The target is an antibiotic biosynthesis monooxygenase from Bacteroidota.

Target sequence: MMIRIAEIEVDSAYLDDYIAILKEEAAASVLSEPGVICIYPMFQRETPSAVRLLEIYASQAAYESHLQSPHFLHYKSATRHMVKSLNLIDMEAIDPLSMSQVFAKVHAPQVE

Starting antibody Fv, numbered sequentially along each chain: VH: DVQLQESGPSLVKPSQTLSLTCSVTGDSSKFPGWSWIRKFPGNRLEYMGYVNQDGGTGYNPSLKSRISITRDTSKNQYYLDLNSVTTEDTATYYCANWNFDYWGQGTLVTVSA VL: DIVLTQSPATLSVTPGNSVSLSCRASQSIKNYLHWYQQKSHESPRLLIKYASKLDSGIPSRFRGRGRGTRFRLSINSVETEDFGMYFCQQSEEPLLTFGGGTKLEIK

Here is the predicted structure of the unmutated complex.
Amino acid sequence: MMIRIAEIEVDSAYLDDYIAILKEEAAASVLSEPGVICIYPMFQRETPSAVRLLEIYASQAAYESHLQSPHFLHYKSATRHMVKSLNLIDMEAIDPLSMSQVFAKVHAPQVE
Amino acid sequence: DVQLQESGPSLVKPSQTLSLTCSVTGDSSKFPGWSWIRKFPGNRLEYMGYVNQDGGTGYNPSLKSRISITRDTSKNQYYLDLNSVTTEDTATYYCANWNFDYWGQGTLVTVSA
Amino acid sequence: DIVLTQSPATLSVTPGNSVSLSCRASQSIKNYLHWYQQKSHESPRLLIKYASKLDSGIPSRFRGRGRGTRFRLSINSVETEDFGMYFCQQSEEPLLTFGGGTKLEIK
């Protein structure tokens, strides 16, 4: 399992367009690629042009396949002049067993 | 500030491999990727391909069997290898960052017997 | 492959006059079309991105417009520093392509 944080600085003049394209890419990746476990886009509340992604891939091979997918390639090409910087930070899970429990809560009804 | 500079042979014989290096000075650690572009006699530009920070590569289909683009992050260098060259590969070769804000000055490579 | 066709191939103009350059795409590229200037012995310089947005530091006499398959670059009141090659380039697909170029020269 590969875990990564992507730090992306977006030109603020293009932020709305960038977010729309990123939403489409992230959704397509999770829907169509079983090896893409998570692409969770976020931005800093006080600096929305500072975008952060939590990325989780099932394996190195899944990651390499993702890099060649039409939706990822479109994202990279379409946003080429919107992105000021990219920093990819490799991460290790502290408690990988709890990850499935976290995502399971998205589908569980809340009980009071 | 970031500067890119191409280096390599200016003359290559047909059937040999053309190997070029793009050396980067300044802080490029957060560039999303790097590209190679060539300009033919007559001013036609051709995008050759890229290598990205995320490890992805992509190549122009007309060159796909002959081209390789690689990088050495410890040296901040990016490489172009073009196999089996012909006189039709005579061009000025440029490296550039992903969003084309930075270009090298270009290096003319002539392929002749 | 997305083919970009630029016209005219050469455009002669007296400084102070205005010109318009065309770029046509073989299929829709939405607004993912960018314009570059290249002067003799220099590397290409980005002028306009996403069809109509001036890059930082580019004079306001440059203006881009278009969407889909038809795009234009206009230069209002051409200055002597504007002569050179102009290229369009698409980023709709990962295989980037350039137009054949328009040479802007003094009349």
């Amino acid at each position: 399992m590969m875990i990564r944080i992507a730090e992306i600085e977006v030109d603020s003049a293009y932020l709305d367009d960038y977010i729309a394209i990123l939403k489409e890419e992230a959704a397509a990746s999770v829907l169509s690629e079983p090896g893409v476990i998570c692409i969770y886009p976020m931005f800093q509340r006080e600096t929305p042009s500072a975008v952060r992604l939590l990325e989780i891939y099932a394996s190195q091979a899944a990651y390499e396949s993702h890099l060649q997918s039409p939706h990822f390639l479109h994202y990279k090409s379409a946003t080429r002049h919107m992105v000021k910087s990219l920093n990819l930070i490799d991460m290790e899970a502290i408690d990988p067993l709890s990850m499935s429990q976290v995502f399971a809560k998205v589908h569980a009804p809340q009980v009071e | 500030d970031v500067q890119l500079q191409e280096s390599g042979p200016s003359l290559v014989k047909p059937s040999q491999t053309l190997s070029l290096t793009c050396s980067v000075t300044g802080d490029s650690s957060k560039f999303p990727g790097w590209s190679w572009i060539r300009k033919f006699p007559g001013n036609r530009l051709e995008y050759m391909g890229y290598v990205n920070q995320d490890g992805g590569t992509g190549y122009n289909p007309s060159l796909k069997s002959r081209i390789s683009i690689t990088r050495d992050t410890s040296k901040n260098q990016y490489y172009l290898d073009l196999n089996s060259v012909t006189t039709e590969d005579t061009a000025t070769y440029y490296c550039a960052n992903w969003n084309f804000d930075y270009w090298g000055q270009g290096t003319l490579v002539t392929v002749s017997a | 492959d997305i083919v970009l066709t630029q016209s005219p191939a050469t455009l002669s103009v007296t400084p102070g006059n205005s010109v318009s350059l065309s770029c046509r795409a073989s299929q829709s590229i939405k607004n993912y079309l960018h314009w570059y200037q290249q002067k003799s012995h220099e590397s290409p310089r980005l002028l306009i991105k996403y069809a109509s947005k001036l890059d930082s530091g580019i004079p306001s006499r440059f203006r881009g417009r278009g969407r889909g398959t038809r795009f234009r670059l206009s230069i209002n009141s051409v200055e002597t520093e504007d002569f050179g090659m102009y290229f369009c380039q698409q980023s709709e697909e990962p295989l980037l392509t350039f137009g054949g170029g328009t040479k802007l020269e003094i009349k």

All structures here, and all verdicts on whether binding rises, falls or holds, are computed rather than measured.

## Mutant 1

Problem: Light-chain K53, in CDR-L2, rests against target Y14. Had the starting design carried K53R, would it be predicted to hold the target more firmly?

Solution: No, about as firmly as before. Arginine also rests on Y14, so either long, positive side chain seems to serve. Heavy-chain D54 loses its backbone hydrogen bond to target Y63 at no evident cost. The starting design remains the parent.

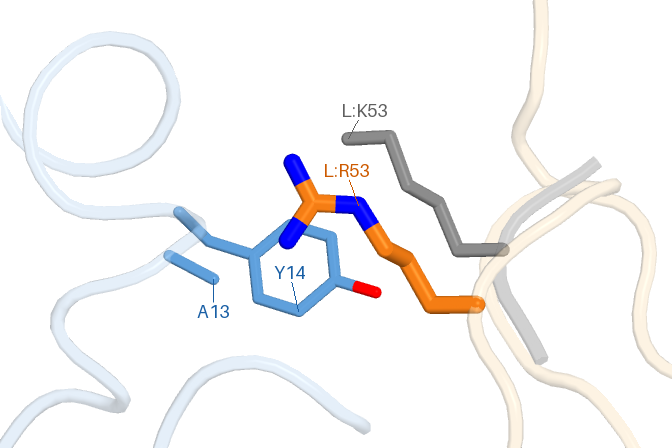
Light-chain K53R beside target A13 and Y14, with the old side chain gray, the new one orange and target residues blue. Here and below, any dashes link polar atoms that lie close in one sampled model; the text follows the consensus of the predictions, so the two can differ.

## Mutant 2

Problem: Heavy-chain K30 (CDR-H1) touches target S85 and N87 and pairs backbones with L86. Light-chain Y32 (CDR-L1) and L96 (CDR-L3) touch target A78 and R80, respectively. Suppose we swap in heavy-chain K30H + light-chain Y32W + light-chain L96H. Is that an upgrade?

Solution: No, a large predicted downgrade, and the parent stays. The antibody cannot be placed reliably on the target, so contacts offer no explanation, and no single edit can be blamed.

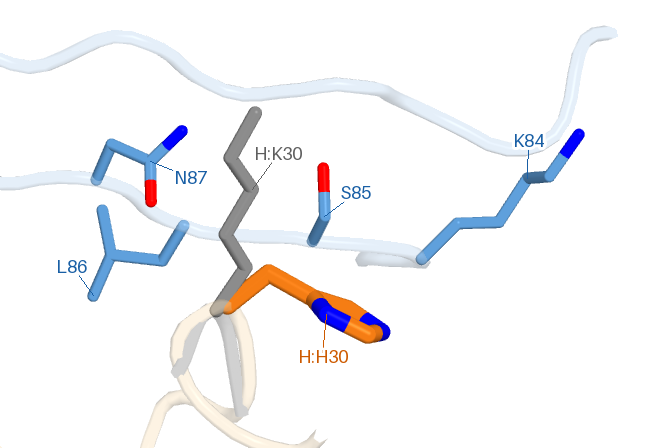
Heavy-chain K30H with target K84, S85, L86 and N87.

## Mutant 3

Problem: Heavy-chain W98, in CDR-H3, lies against target K76 and R80, and its backbone hydrogen-bonds to R80. What is W98D likely to do to binding?

Solution: It is predicted to enhance it, and this mutant becomes the parent. Aspartate keeps the backbone bond and forms salt bridges with K76 and R80, a positive pair that probably prefers an opposite charge to a large ring.

The heavy chain also adjusts elsewhere: Y50 and N52 reach target K76, Q53 stops packing against target L86, and D54 trades target Y63 and L67 for a salt bridge with R4.

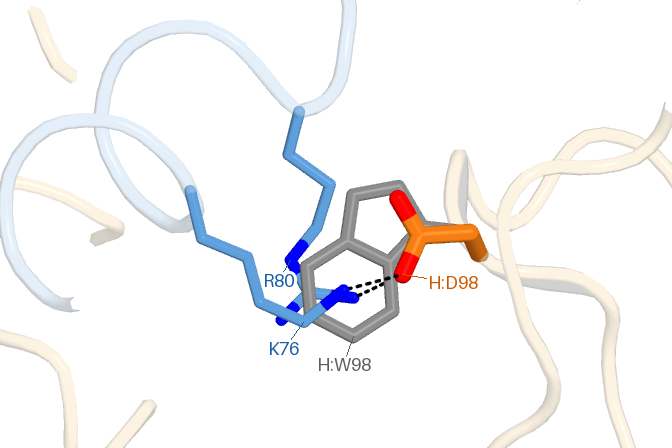
Heavy-chain W98D with target K76 and R80.

## Mutant 4

Problem: Light-chain L96, in CDR-L3, leans on target R80. What does L96Y do to the strength of the complex?

Solution: It greatly weakens the modelled complex, so leucine stays. Tyrosine touches target S77 and R80 and even hydrogen-bonds to R80. However, heavy-chain Y50 and N52 lose target K76, and heavy-chain D54 loses its bridge to target R4, although Q53 and D54 recover some earlier contacts. The larger ring may disturb how the heavy chain sits.

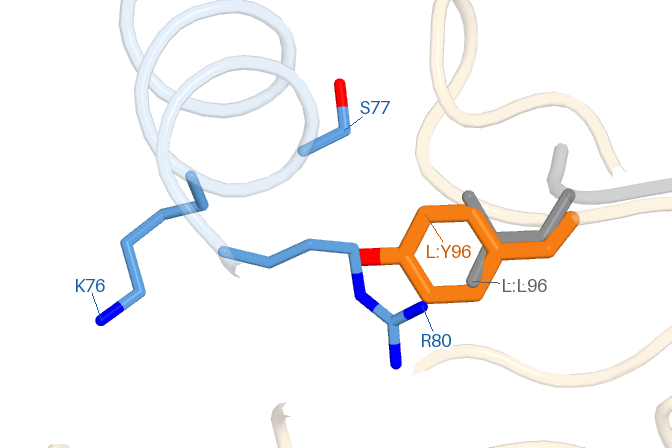
Light-chain L96Y with target K76, S77 and R80.

## Mutant 5

Problem: Light-chain K49, a framework residue, forms a salt bridge with target D11, touches Y14 and H81, and hydrogen-bonds to the H81 backbone. Should we expect K49R to leave binding intact, or change it?

Solution: We should expect it to stay intact. Arginine no longer lies against Y14 but reproduces the D11 and H81 interactions, apparently adding nothing. The parent is unchanged.

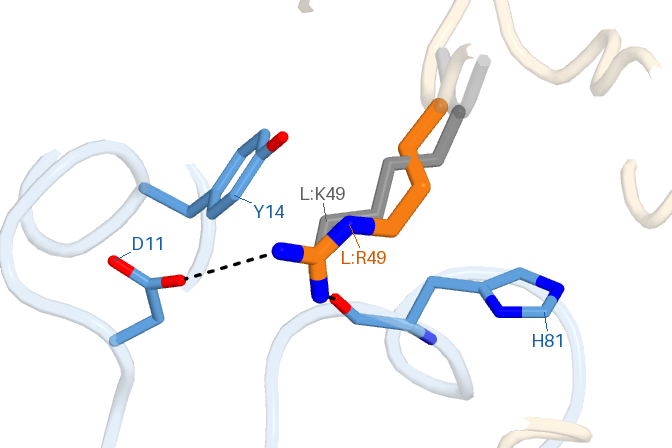
Light-chain K49R with target D11, Y14 and H81.

## Mutant 6

Problem: Heavy-chain G58, in CDR-H2, has no lasting contact with the target. Had the parent carried G58Y, would it hold on more firmly?

Solution: Yes, a firmer hold is predicted, and the edit is carried forward. Tyrosine reaches target L73. Covering this hydrophobic side chain plausibly helps, and replacing a flexible glycine may also steady the loop.

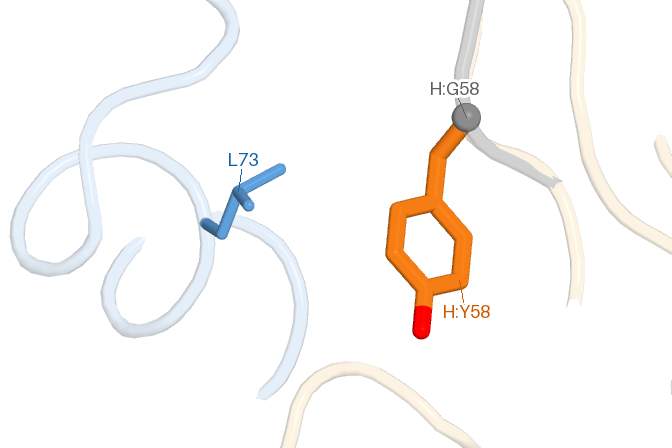
Heavy-chain G58Y with target L73.

## Mutant 7

Problem: In CDR-H1, heavy-chain P32 touches target L86, while heavy-chain G33 makes no consistent contact. In CDR-H2, G56 only grazes target L67. Suppose we introduce P32A + G33Y + G56V. Is that an upgrade for binding?

Solution: Yes, a predicted upgrade, and the new parent. A32 sits against target L86 and L88, Y33 against target K76 and L86, and V56 against target L67. Among other shifts, heavy-chain N52 moves its hydrogen bond from target K76 to Y63, and heavy-chain D54 approaches the like-charged target D90. Better coverage of the leucines probably explains the gain, but we cannot assign it to any one edit.

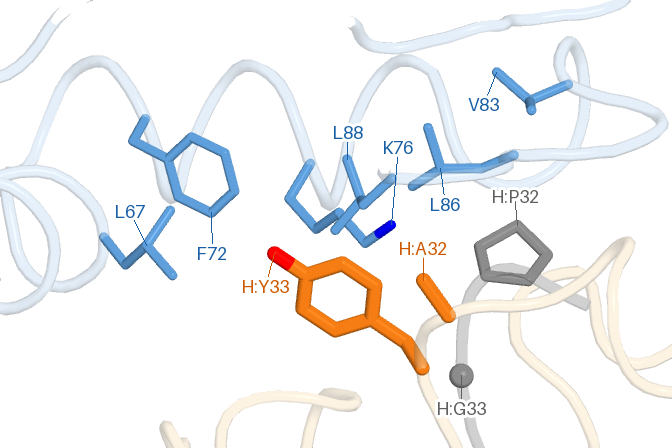
Heavy-chain P32A + G33Y with target residues including L67, K76, L86 and L88.

## Mutant 8

Problem: Heavy-chain F31 (CDR-H1) pairs backbones with target L86. Heavy-chain D54 (CDR-H2) bridges to target R4, hydrogen-bonds to Y63 and lies near D90. Light-chain S91 (CDR-L3) hydrogen-bonds with target S77. What does heavy-chain F31Y + heavy-chain D54Y + light-chain S91R do to the strength of the complex?

Solution: It weakens it sharply in the prediction, and the edits are dropped. No dependable bound arrangement emerges. Losing the R4 salt bridge or crowding S77 could contribute, but neither idea is tested alone.

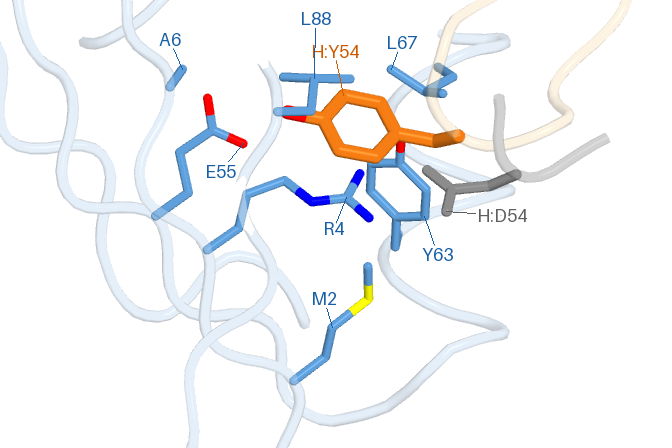
Heavy-chain D54Y laid onto the parent's pose, with target residues including R4, Y63, L67 and L88.

## Mutant 9

Problem: Heavy-chain D98 forms salt bridges with target K76 and R80, and its backbone bonds to R80. What is D98I likely to do to binding?

Solution: It is predicted to diminish it, so aspartate stays. Isoleucine touches K76 and keeps the backbone bond, but cannot form salt bridges. Nearby, target H81 loses heavy-chain F100 and gains a hydrogen bond from light-chain Y36. With tryptophan and isoleucine both trailing aspartate, negative charge looks like the useful property here.

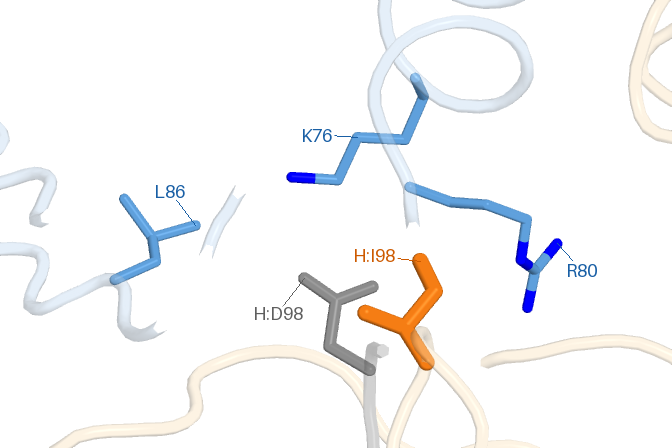
Heavy-chain D98I with target K76, R80 and L86.

## Mutant 10

Problem: Heavy-chain Q53, in CDR-H2, lies against target L88 and hydrogen-bonds to its backbone. Should we expect Q53M to preserve binding, or change it?

Solution: Predicted binding is preserved, and the parent stays. Methionine keeps the packing without the hydrogen bond. Either that bond is worth little, or a more hydrophobic contact with leucine makes up for it.

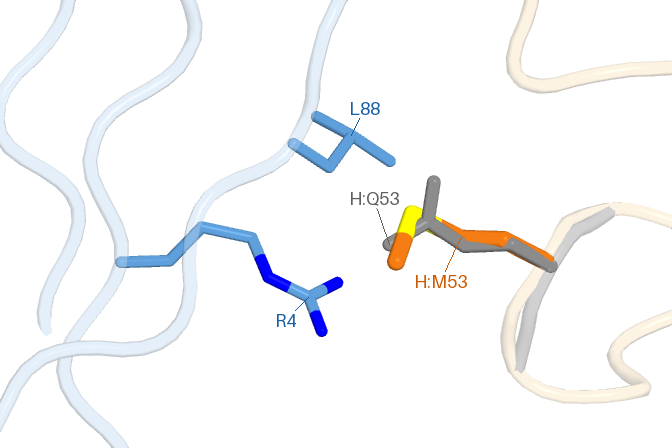
Heavy-chain Q53M with target R4 and L88.

## Mutant 11

Problem: Heavy-chain Y58 rests on target L73. Had the parent carried Y58F, would its grip be firmer?

Solution: No, the computed grip is about the same, and tyrosine is kept. Phenylalanine only brushes L73. The hydroxyl thus seems dispensable, and close packing on L73 may not be the whole reason tyrosine improves on glycine.

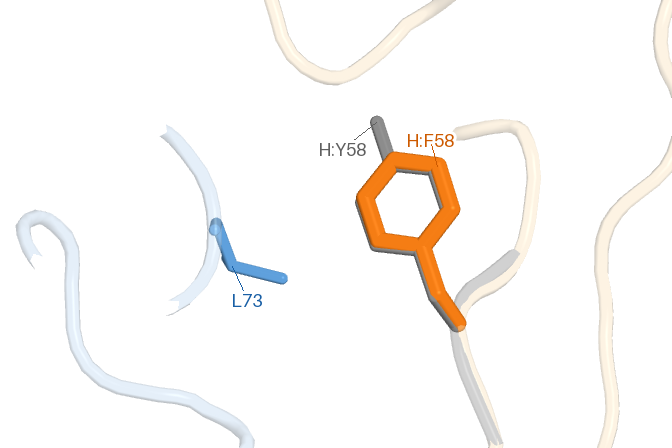
Heavy-chain Y58F with target L73.

## Mutant 12

Problem: Light-chain K49 still bridges to target D11 and contacts Y14 and H81. Suppose we swap in K49A. Is that an upgrade?

Solution: No, the prediction is more of a wash, and lysine stays. Alanine retains only packing against H81, while light-chain Y36 and L46 gain contacts with that same target residue. These neighbors may compensate, or the D11 bridge may contribute little, as is common for salt bridges exposed to water.

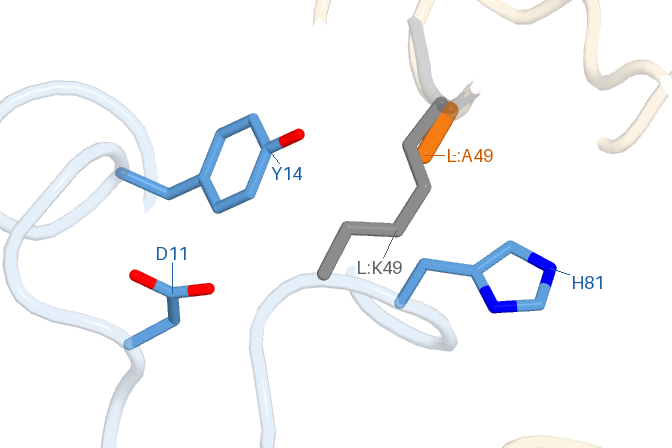
Light-chain K49A with target D11, Y14 and H81.

## Mutant 13

Problem: Heavy-chain N52 (CDR-H2) hydrogen-bonds to target Y63, heavy-chain D98 bridges to target K76 and R80, and light-chain P94 (CDR-L3) touches target L73. What is heavy-chain N52L + heavy-chain D98W + light-chain P94S likely to do to binding?

Solution: It is expected to diminish it, and the parent stands. L52 trades the Y63 bond for contact with target L88, and S94 still touches L73. W98 lies against K76 and R80 without pairing their charges. The lost salt bridges are a reasonable suspect, given the single edits at position 98, but the other edits may share the cost.

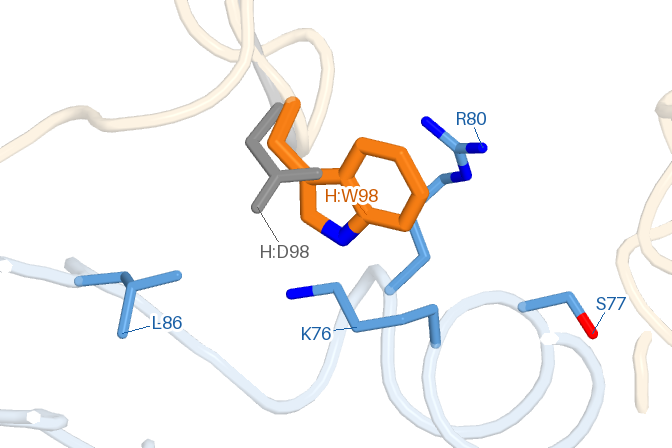
Heavy-chain D98W with target K76, S77, R80 and L86.

## Mutant 14

Problem: Light-chain E92, in CDR-L3, just skims target H74 and S77. What does E92P do to the strength of the complex?

Solution: Nothing notable is predicted, so the edit is not kept. The backbone at 92 now hydrogen-bonds to H74. Light-chain E93 gains a backbone bond to target S77, while light-chain S91 loses its bond to the S77 backbone. These small rearrangements seem to balance out.

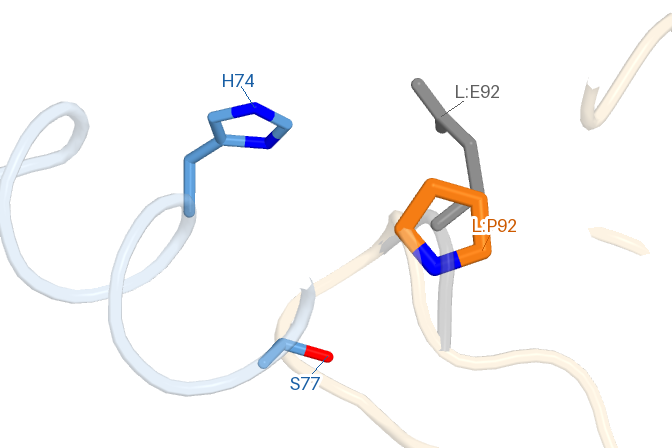
Light-chain E92P with target H74 and S77.

## Mutant 15

Problem: Take light-chain E92 again, in glancing contact with target H74 and S77. Should we expect E92L to leave binding intact, or change it?

Solution: Modelled binding is left intact, and the parent stays. The leucine backbone bonds to H74 and S77, and light-chain S91 gains a backbone bond with target A78. These bonds do not involve the new side chain and bring no evident benefit.

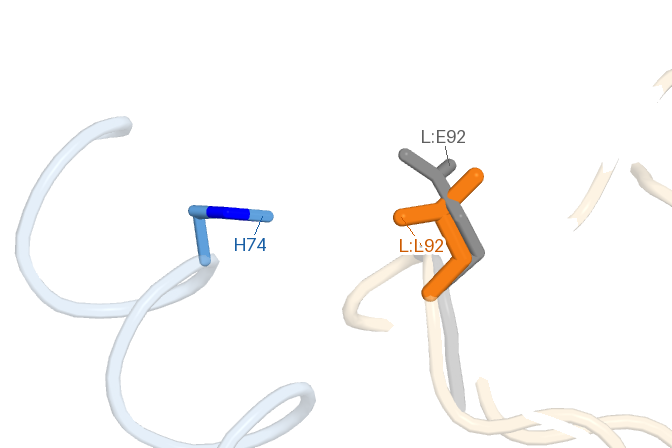
Light-chain E92L with target H74.

## Mutant 16

Problem: Heavy-chain S29, in CDR-H1, scarcely reaches target L86 and N87. With S29K in place, would the antibody hold on more firmly?

Solution: No, the predicted hold is much as before, and serine stays. Lysine makes the same marginal contacts, so its added length and charge apparently find no partner.

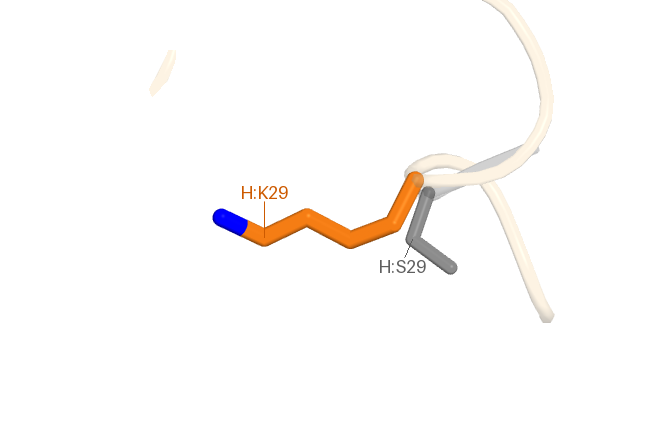
Heavy-chain S29K, with no target residue close enough to be drawn.

## Mutant 17

Problem: Light-chain E92 remains at the fringe of target H74 and S77. Suppose we put in E92Y. Is that an upgrade for binding?

Solution: No, it is computed to be a wash, and the parent is retained. Tyrosine hardly engages those residues either. Glutamate, proline, leucine and tyrosine all fare alike, suggesting that this side chain matters little.

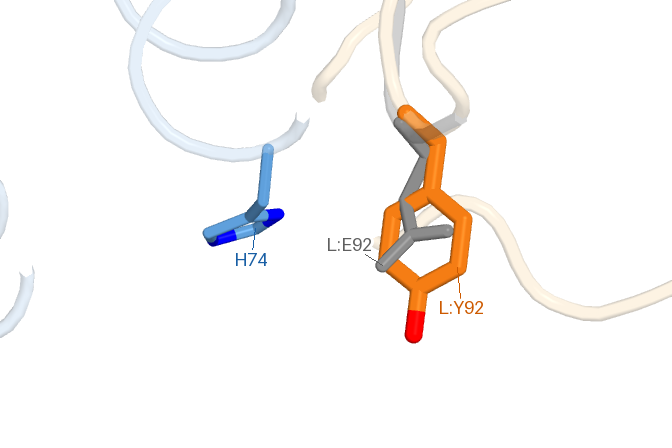
Light-chain E92Y with target H74.

## What the target wants

The best design carries heavy-chain P32A + G33Y + G56V + G58Y + W98D with the original light chain. It is predicted to bind far better than the starting design, and its interface is modelled with confidence.

Final sequence: VH: DVQLQESGPSLVKPSQTLSLTCSVTGDSSKFAYWSWIRKFPGNRLEYMGYVNQDGVTYYNPSLKSRISITRDTSKNQYYLDLNSVTTEDTATYYCANDNFDYWGQGTLVTVSA VL: DIVLTQSPATLSVTPGNSVSLSCRASQSIKNYLHWYQQKSHESPRLLIKYASKLDSGIPSRFRGRGRGTRFRLSINSVETEDFGMYFCQQSEEPLLTFGGGTKLEIK

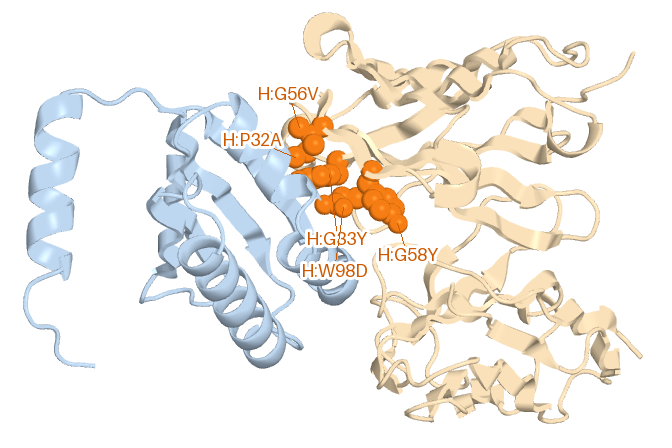
The whole final complex, with the target pale blue, the binder pale orange and the side chains that differ from the start as orange spheres.

Most clearly, the predictions favor a negative side chain at heavy-chain 98, facing target K76 and R80. Aspartate outperforms both tryptophan and isoleucine there.

They also favor covering the target's leucines. An aromatic ring, tyrosine or phenylalanine, suits heavy-chain 58 near target L73. Heavy-chain A32, Y33 and V56, supported only as a group, provide small, aromatic and branched surfaces against target L86, L88 and L67.

Around these, the favored design keeps the backbone pairing of heavy-chain K30 and F31 with target L86, and polar heavy-chain N52 and D54 toward target Y63 and R4. It also keeps a small light-chain S91 at target S77, and aromatic heavy-chain F100 and light-chain Y50 around target H81. None of these is tested alone.

The predictions argue against a hydrophobic replacement at heavy-chain 98, and against tyrosine in place of light-chain L96 beside target R80, despite its added hydrogen bond. They also disfavor the combined edits that put histidines at heavy-chain 30 and light-chain 96, or larger residues at heavy-chain 54 and light-chain 91. Light-chain 49, 53 and 92 and heavy-chain 29 and 53 tolerate the substitutions tried, with no predicted gain.